# Antibody substitutions against a carrier domain-containing protein

The target is a carrier domain-containing protein from the Microgenomates group.

Target sequence: MDKKSQIIKRLAEHIGVEPEDIDEDDAFLTDLHMNPMEMSDFVHSLTSLDLDVSHLNLAEIETIADLLEALGAVELS

Starting antibody Fv, numbered sequentially along each chain: VH: QVQLQQSGDDLVKPGASVKLSCKASGYTFTYHNIDWIKQRPGQGLEWIGRIYPGEGQTYYNEIFKGKATLTVDISSSTAYIQLSSLSSEDSAVYFCARLEYKKMAFDYWGQGTSVTVSS VL: DIQMTQSPASLSASVGETVTITCRTSGDIKGWLAWYQQKQGKSPQLLVYNANNLADGVPSRFSGSGSVTQYTLKISSLQPEDFGNYYCQHGFDSPLTFGGGTKVEIK

In silico complex, binder last:
């Protein structure tokens, strides 16, 4: 399973949605209803996938696609 | 057909603990969160907290920290709430409800369990 | 905490009337508001989510509206099965809070 798929599966389990209901264009706040605390908790949970999240600027991350790009997950799979 | 089946009503003494169950069926347990809501007689609804069965993390309303403990058993698709150090203020109906995260609303509710704390 | 002020606390209405219930919030909840119906001795049932979306199976005589800090549930042409208690709930921030409720009684 590539890193992109692992991140999406982790997100699905974190917020309690079906994985197939997640769209990369979904916005964390407006489409997934994740408040800043829940967003921070999710991002920190990604360290269990050996992802370095310490350099992320969460203010610039609006969609799942933005997060994947910032983590380099689009190209590394 | 989504169903949340809660355990039967309890009569308990002050200072005791009680553990209530909420058995889920009709959906994938780990893809939906379970919240617990308190309703005292003649009063409104009060959110206790949420458990995420997929990863097991919990979030509590501050006023229920130390009072309520939320757990799950994935193999039986069952959520639990343990209430400790019971007092008369804990006498209420306790609901489990499924959170639909993309709606931020509770689309399915258990039937409720009445807990009565008597001296 | 976001406080939810629901009004009126109770109302009496006849079958066929139109009623309106209001929920005001102490801060902007970005439209993350739900409405529930609870009949005596029963669990709440979801009516509206995200301020204006009807839940599956809810009759079209129910409608939700509002934004920012003021939200409204409208029940057009009341039916006998609509009598009961109504609650609003925000999903914006922790803790989730509910309005104090509105009892809708038959006149």
């Amino acid at each position: 399973m590539d890193k992109k798929s692992q991140i999406i599966k982790r997100l699905a389990e974190h917020i309690g949605v079906e994985p197939e209901d997640i769209d990369e264009d979904d916005a964390f706040l407006t489409d997934l209803h994740m408040n800043p605390m829940e967003m921070s908790d999710f991002v920190h949970s990604l360290t269990s996938l050996d992802l370095d999240v310490s350099h992320l600027n969460l203010a610039e991350i609006e969609t799942i696609a933005d997060l994947l790009e910032a983590l380099g997950a689009v190209e590394l799979s | 057909q989504v169903q949340l089946q809660q355990s039967g009503d309890d009569l308990v003494k002050p200072g005791a603990s009680v553990k209530l169950s909420c058995k889920a069926s009709g959906y994938t347990f780990t893809y939906h969160n379970i919240d617990w809501i308190k309703q005292r007689p003649g009063q409104g609804l009060e959110w206790i907290g949420r458990i995420y069965p997929g990863e097991g993390q919990t979030y509590y309303n501050e006023i229920f920290k130390g009072k309520a403990t939320l757990t799950v058993d994935i193999s039986s698709s069952t959520a639990y709430i343990q209430l400790s150090s019971l007092s008369s203020e804990d006498s209420a109906v306790y609901f489990c409800a499924r959170l639909e995260y993309k709606k931020m609303a509770f689309d399915y509710w258990g039937q409720g369990t009445s807990v009565t704390v008597s001296s | 905490d976001i406080q939810m002020t629901q009004s009126p606390a109770s109302l009496s209405a006849s079958v066929g009337e139109t009623v309106t219930i209001t929920c005001r919030t102490s801060g902007d909840i970005k439209g993350w508001l739900a409405w529930y119906q609870q009949k005596q001795g029963k669990s709440p049932q979801l009516l509206v989510y995200n301020a204006n979306n009807l839940a599956d199976g809810v009759p079209s005589r129910f409608s939700g509206s509002g934004s920012v800090t003021q939200y409204t549930l409208k029940i057009s042409s009341l039916q006998p099965e609509d009598f009961g208690n109504y609650y609003c709930q925000h999903g914006f921030d922790s803790p989730l809070t509910f309005g104090g409720g509105t009892k809708v009684e038959i006149k």

Every structure and effect on binding described here comes from computation, not experiment.

## Heavy-chain E55I/Y101G

Does E55I/Y101G bring a predicted gain, loss or no change in binding?

A gain. The starting antibody has no reliable modelled placement, but this design settles onto the target. In CDR-H2, I55 lies against target E13 and H14, while G101 in CDR-H3 forms a backbone-to-backbone hydrogen bond with target G16. Removing a negative charge near E13 may help, as may removing a ring so that the backbones can meet. Both substitutions are kept.

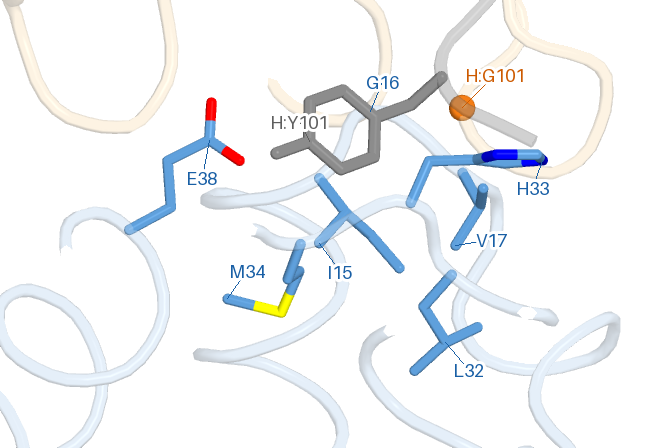
Heavy-chain Y101G near target I15, G16 and V17, with the old side chain gray, the new one orange and target residues blue. In every panel, a dashed line is a polar contact in that particular model; the text counts only contacts that most of the models share.

## Heavy-chain K103R

Is K103R expected to weaken or strengthen the antibody's grip?

Neither, the predicted grip is essentially unchanged. Lysine and arginine are both positive, and each only grazes target H33 from this CDR-H3 position. The best design so far keeps K103.

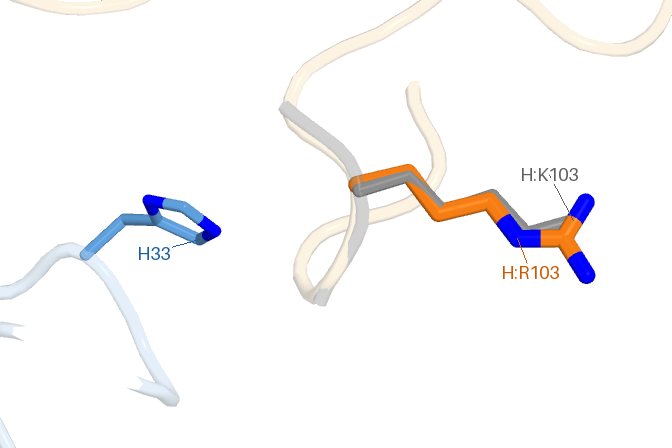
Heavy-chain K103R beside target H33.

## Heavy-chain Y52A with light-chain S94F

After Y52A/S94F, is the antibody predicted to attach better than before?

Yes, it attaches better in the model. Heavy-chain Y52 rests against target H14, whereas the alanine just brushes target E13. Light-chain position 94, in CDR-L3, makes no lasting contact with either side chain. The contacts do not explain the gain, though a smaller residue may let CDR-H2 sit more comfortably. Both substitutions carry forward.

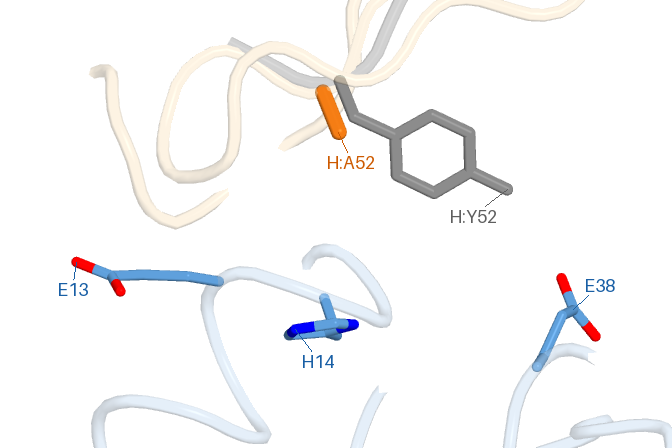
Heavy-chain Y52A near target E13, H14 and E38.

## Heavy-chain Y31Q/G54R

Is the Y31Q/G54R design a stronger or weaker predicted binder than the best design so far?

A far weaker one, with no dependable placement. Y31 in CDR-H1 normally spreads across target K9, A12, E13, E18 and P19, and its backbone hydrogen-bonds to that of target V17. Glutamine lacks that broad ring, and arginine adds bulk where G54 skims target E13. Either could be responsible, and neither is kept.

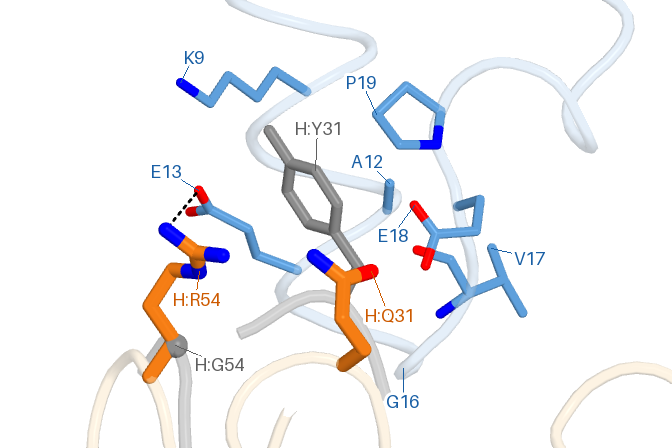
Heavy-chain Y31Q/G54R near target K9, A12, E13, V17, E18 and P19.

## Heavy-chain M104I with light-chain W32A

Gain, loss or no change in predicted binding from M104I/W32A?

A gain. Heavy-chain I104 leans on target H33 as the methionine does, while light-chain A32 gives up the tryptophan's packing and hydrogen bond with that histidine.

Elsewhere, heavy-chain N33 gains a hydrogen bond to the backbone of target H14, heavy-chain R50 a salt bridge with target E38, and heavy-chain Y59 a contact with target M37. Heavy-chain H32 leaves target G16. A slight reseating of the antibody may outweigh the lost contacts, and both substitutions stay.

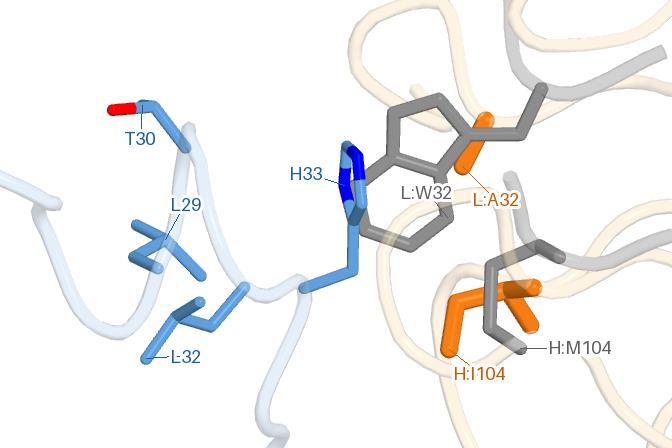
Light-chain W32A and heavy-chain M104I near target L29, T30, L32 and H33.

## Heavy-chain Y31F/G101I

Should we expect Y31F/G101I to weaken or strengthen the grip?

It weakens the predicted grip. F31 preserves the ring's contacts and the backbone bond to target V17. I101 touches V17 but forfeits the backbone bond to target G16, and the contacts that heavy-chain N33, R50 and Y59 have just gained disappear. This suggests that the branched isoleucine holds the backbones apart, although it is not tested alone. The pair is dropped.

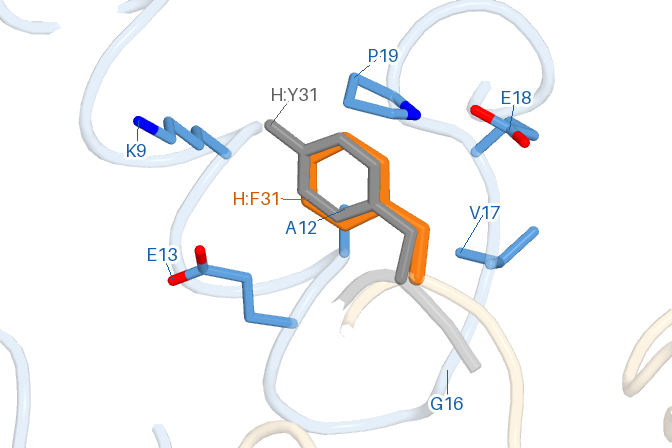
Heavy-chain Y31F near target A12, E13, V17, E18 and P19.

## Heavy-chain K103E

With K103E, does the model have the antibody attaching better?

No, about as before. Neither lysine nor glutamate keeps a contact with the target in this design, which probably explains why even a charge reversal matters so little. K103 remains.

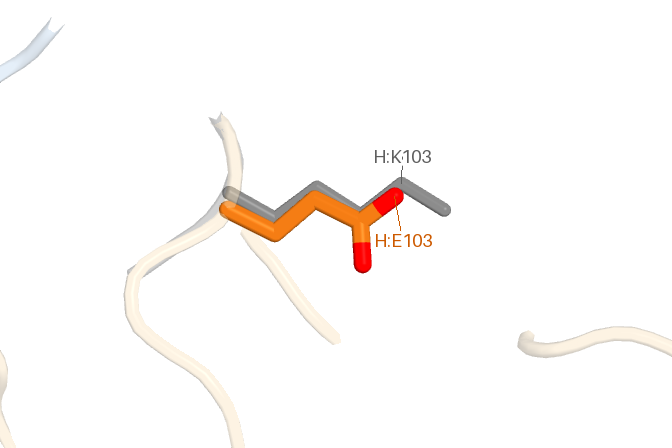
Heavy-chain K103E, with no target residue close enough to be drawn.

## Heavy-chain G101Y with light-chain D93N

Which describes the G101Y/D93N design, a stronger predicted binder or a weaker one?

A much weaker one. Heavy-chain Y101 nestles against target I15, V17 and L32 and hydrogen-bonds to the L32 backbone, but the bond to target G16 is gone. Heavy-chain N33 loses its bond to target H14, and heavy-chain Y59 its hold on target M37 and its bond to D41. Light-chain N93 also loses the aspartate's faint contact with target N35. The ring seems to win local contacts at the expense of the wider fit. Neither substitution is kept.

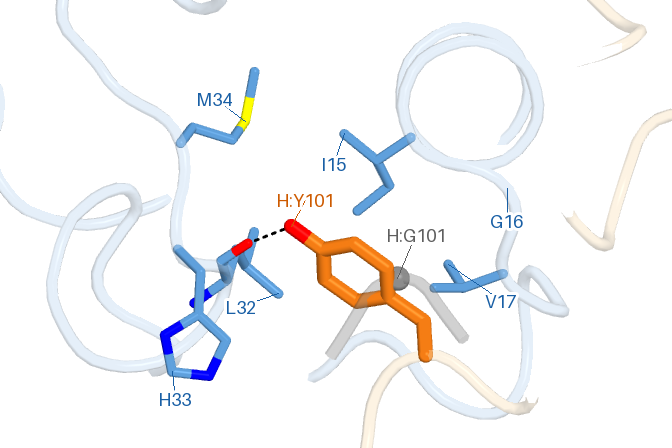
Heavy-chain G101Y near target I15, G16, V17 and L32.

## Heavy-chain T30R with light-chain F94Y

Is the computed result of T30R/F94Y a gain, a loss or no change?

A loss. Heavy-chain R30 turns a glancing contact with target E13 into a salt bridge. Light-chain F94 by now lies against target N35 and E38, and tyrosine shifts to M37 and E38, hydrogen-bonding to the latter.

However, heavy-chain R50 loses its salt bridge with E38, and heavy-chain N33 and Y59 lose contacts with target H14 and D41, respectively. The new hydroxyl may compete for E38, or the arginine may pull the antibody out of position. Both are discarded.

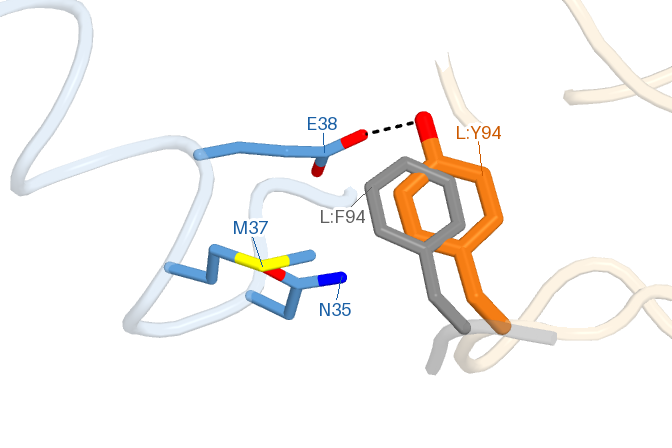
Light-chain F94Y near target N35, M37 and E38.

## Heavy-chain A52Y/G101Y

Does A52Y/G101Y loosen or tighten the modelled grip?

It loosens it greatly, leaving no trustworthy placement. A52 sits lightly beside target E13 and H14, and G101 bonds to the backbone of target G16. Restoring both original tyrosines plausibly crowds this close approach, so the small residues stay.

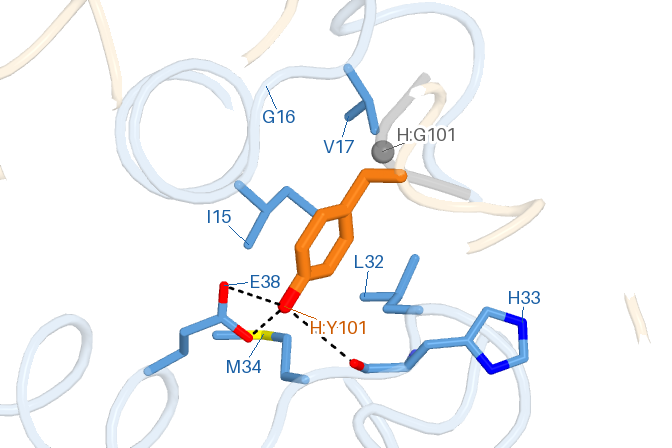
Heavy-chain G101Y near target I15, G16, V17 and L32.

## Heavy-chain R50Y/I55T

Is attachment predicted to improve after R50Y/I55T?

No, the antibody attaches far less well in the model and has no reliable placement. Tyrosine cannot replace the salt bridge from R50 to target E38, and threonine offers less nonpolar surface than I55 presents to target H14. Their separate costs are unknown, and both are rejected.

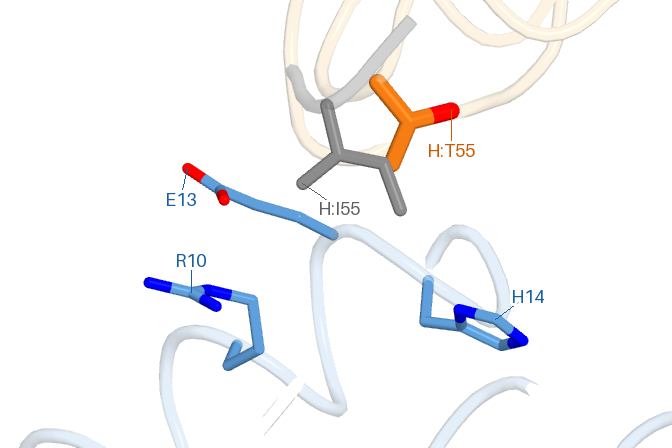
Heavy-chain I55T near target R10, E13 and H14.

## Heavy-chain N33L

Does N33L make a stronger or weaker predicted binder than the best design so far?

A stronger one. In CDR-H1, leucine trades the asparagine's hydrogen bond to the backbone of target H14 for packing against H14, I15 and G16. Heavy-chain H32 now meets target G16 and E18, and light-chain N50 hydrogen-bonds to target H33. This lone substitution earns the credit, probably because a nonpolar side chain fits the end of the target helix more snugly. L33 carries forward.

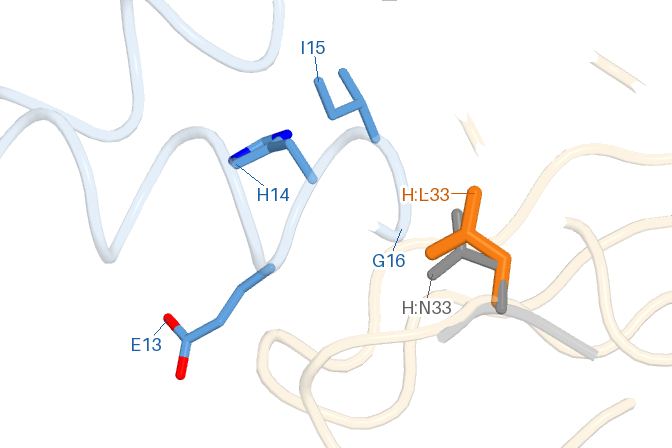
Heavy-chain N33L near target H14, I15 and G16.

## Heavy-chain T28S/H32R

What does the model give for T28S/H32R: gain, loss or no change?

A gain. S28 brushes target E18 just as threonine does, and R32 only skims target G16, V17 and E18, where the histidine presses against G16 and E18.

Heavy-chain G101 adds a backbone bond with target I15, and heavy-chain I55 and Q57 reach target E13 and D41, respectively. A few contacts fade, including that of heavy-chain L33 with target H14. Positive charge may suit this acidic neighborhood, but R32 forms no salt bridge, so the cause is uncertain. Both substitutions are kept.

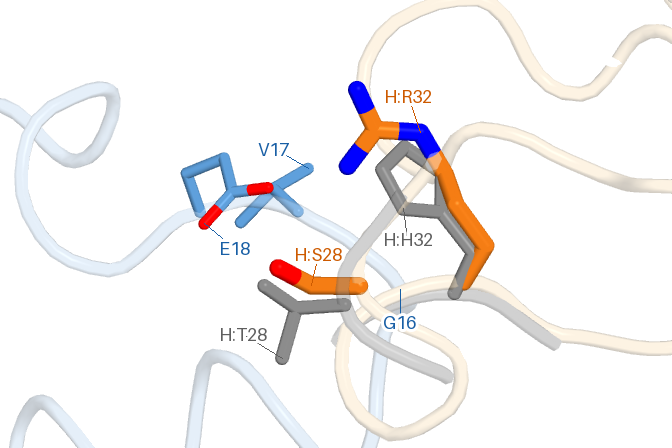
Heavy-chain T28S/H32R near target G16, V17 and E18.

## Heavy-chain A105G with light-chain A32W/N52D/D93N

Is A105G/A32W/N52D/D93N expected to weaken or strengthen the grip?

It strengthens the predicted grip. The restored light-chain W32 lies against target L29 and H33, which alanine does not reach. Heavy-chain position 105 and light-chain position 52 make no stable contact before or after, and light-chain position 93 still grazes target N35. Heavy-chain Y31 gains packing with target V17, and light-chain F94 with target M37.

The tryptophan is a tempting explanation, but it is not isolated, and an earlier design improves while losing it. All four substitutions carry forward.

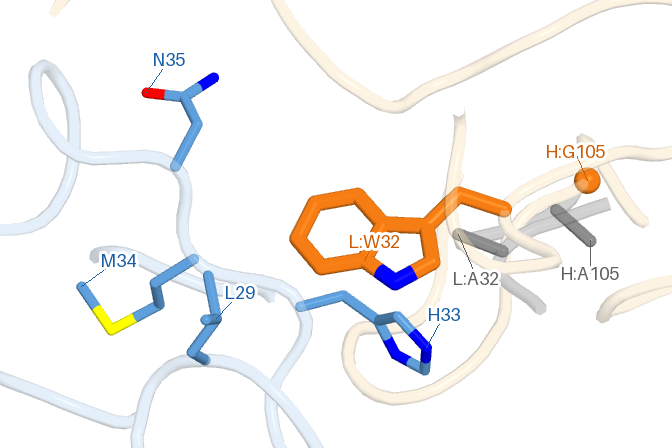
Light-chain A32W and heavy-chain A105G near target L29, H33, M34 and N35.

## Heavy-chain G54R/G101R

After G54R/G101R, should the antibody attach better, according to the model?

No, it attaches less well. R54 forms a salt bridge with target E13. R101 forms one with target E38, lies against I15, V17 and L32, and hydrogen-bonds to I15 and H33.

Yet the backbone-to-backbone bonds from G101 to target I15 and G16 vanish. Heavy-chain I55 also leaves target E13, and heavy-chain K102 loses its backbone bond to target H33. The new charge pairs apparently cannot repay the loss of that close fit, so both glycines stay.

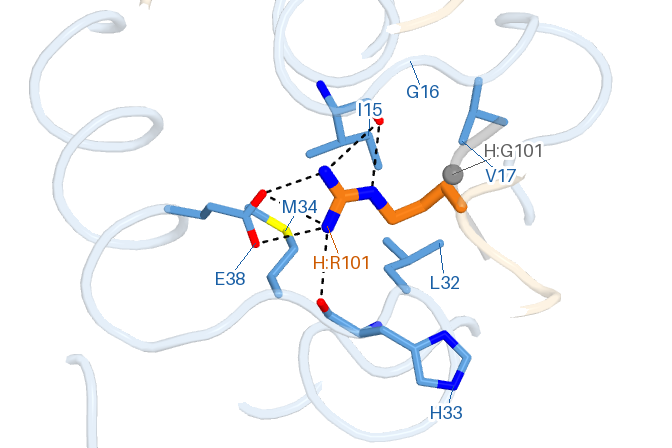
Heavy-chain G101R near target I15, G16, V17, L32, H33 and E38.

## The resulting design

The best design overall carries heavy-chain T28S/H32R/N33L/Y52A/E55I/Y101G/M104I/A105G and light-chain N52D/D93N/S94F. It has a confidently modelled interface and is predicted to bind far better than the start.

Its sequences are: VH: QVQLQQSGDDLVKPGASVKLSCKASGYSFTYRLIDWIKQRPGQGLEWIGRIAPGIGQTYYNEIFKGKATLTVDISSSTAYIQLSSLSSEDSAVYFCARLEGKKIGFDYWGQGTSVTVSS VL: DIQMTQSPASLSASVGETVTITCRTSGDIKGWLAWYQQKQGKSPQLLVYNADNLADGVPSRFSGSGSVTQYTLKISSLQPEDFGNYYCQHGFNFPLTFGGGTKVEIK

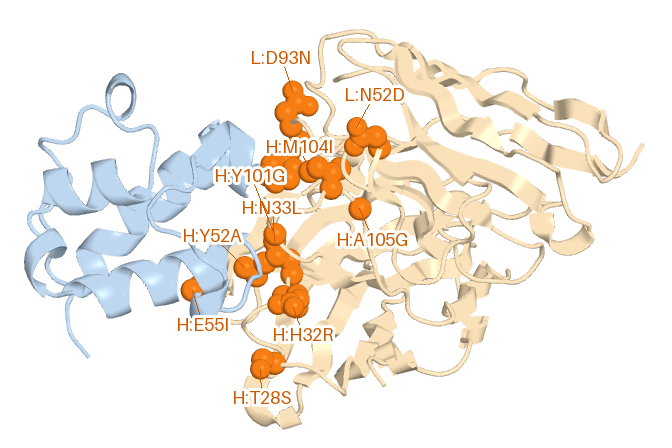
The whole final complex, with the target pale blue, the antibody pale orange and side chains that differ from the start as orange spheres.

## What this target wants from a binder

The predictions favor a close fit along target A12 to P19, where a helix ends in a loop. On the heavy chain, that means a ring at 31, nonpolar side chains at 33 and 55, a small residue at 52, and glycine at 101 for backbone bonding with target I15 and G16.

Around target M37, E38 and D41, the favored design uses the positive charge of heavy-chain R50, the rings of heavy-chain Y59 and light-chain F94, and packing from heavy-chain Q57. Heavy-chain I104 and light-chain W32 supply nonpolar surface for target H33. Heavy-chain K102, never varied, pairs with target D26, while heavy-chain position 103 tolerates either charge.

The predictions argue against bulk at heavy-chain 101 and arginine at heavy-chain 54. Every design that introduces either fares worse, though always with a second substitution alongside. They also discourage adding salt bridges or hydrogen bonds at the cost of the existing fit.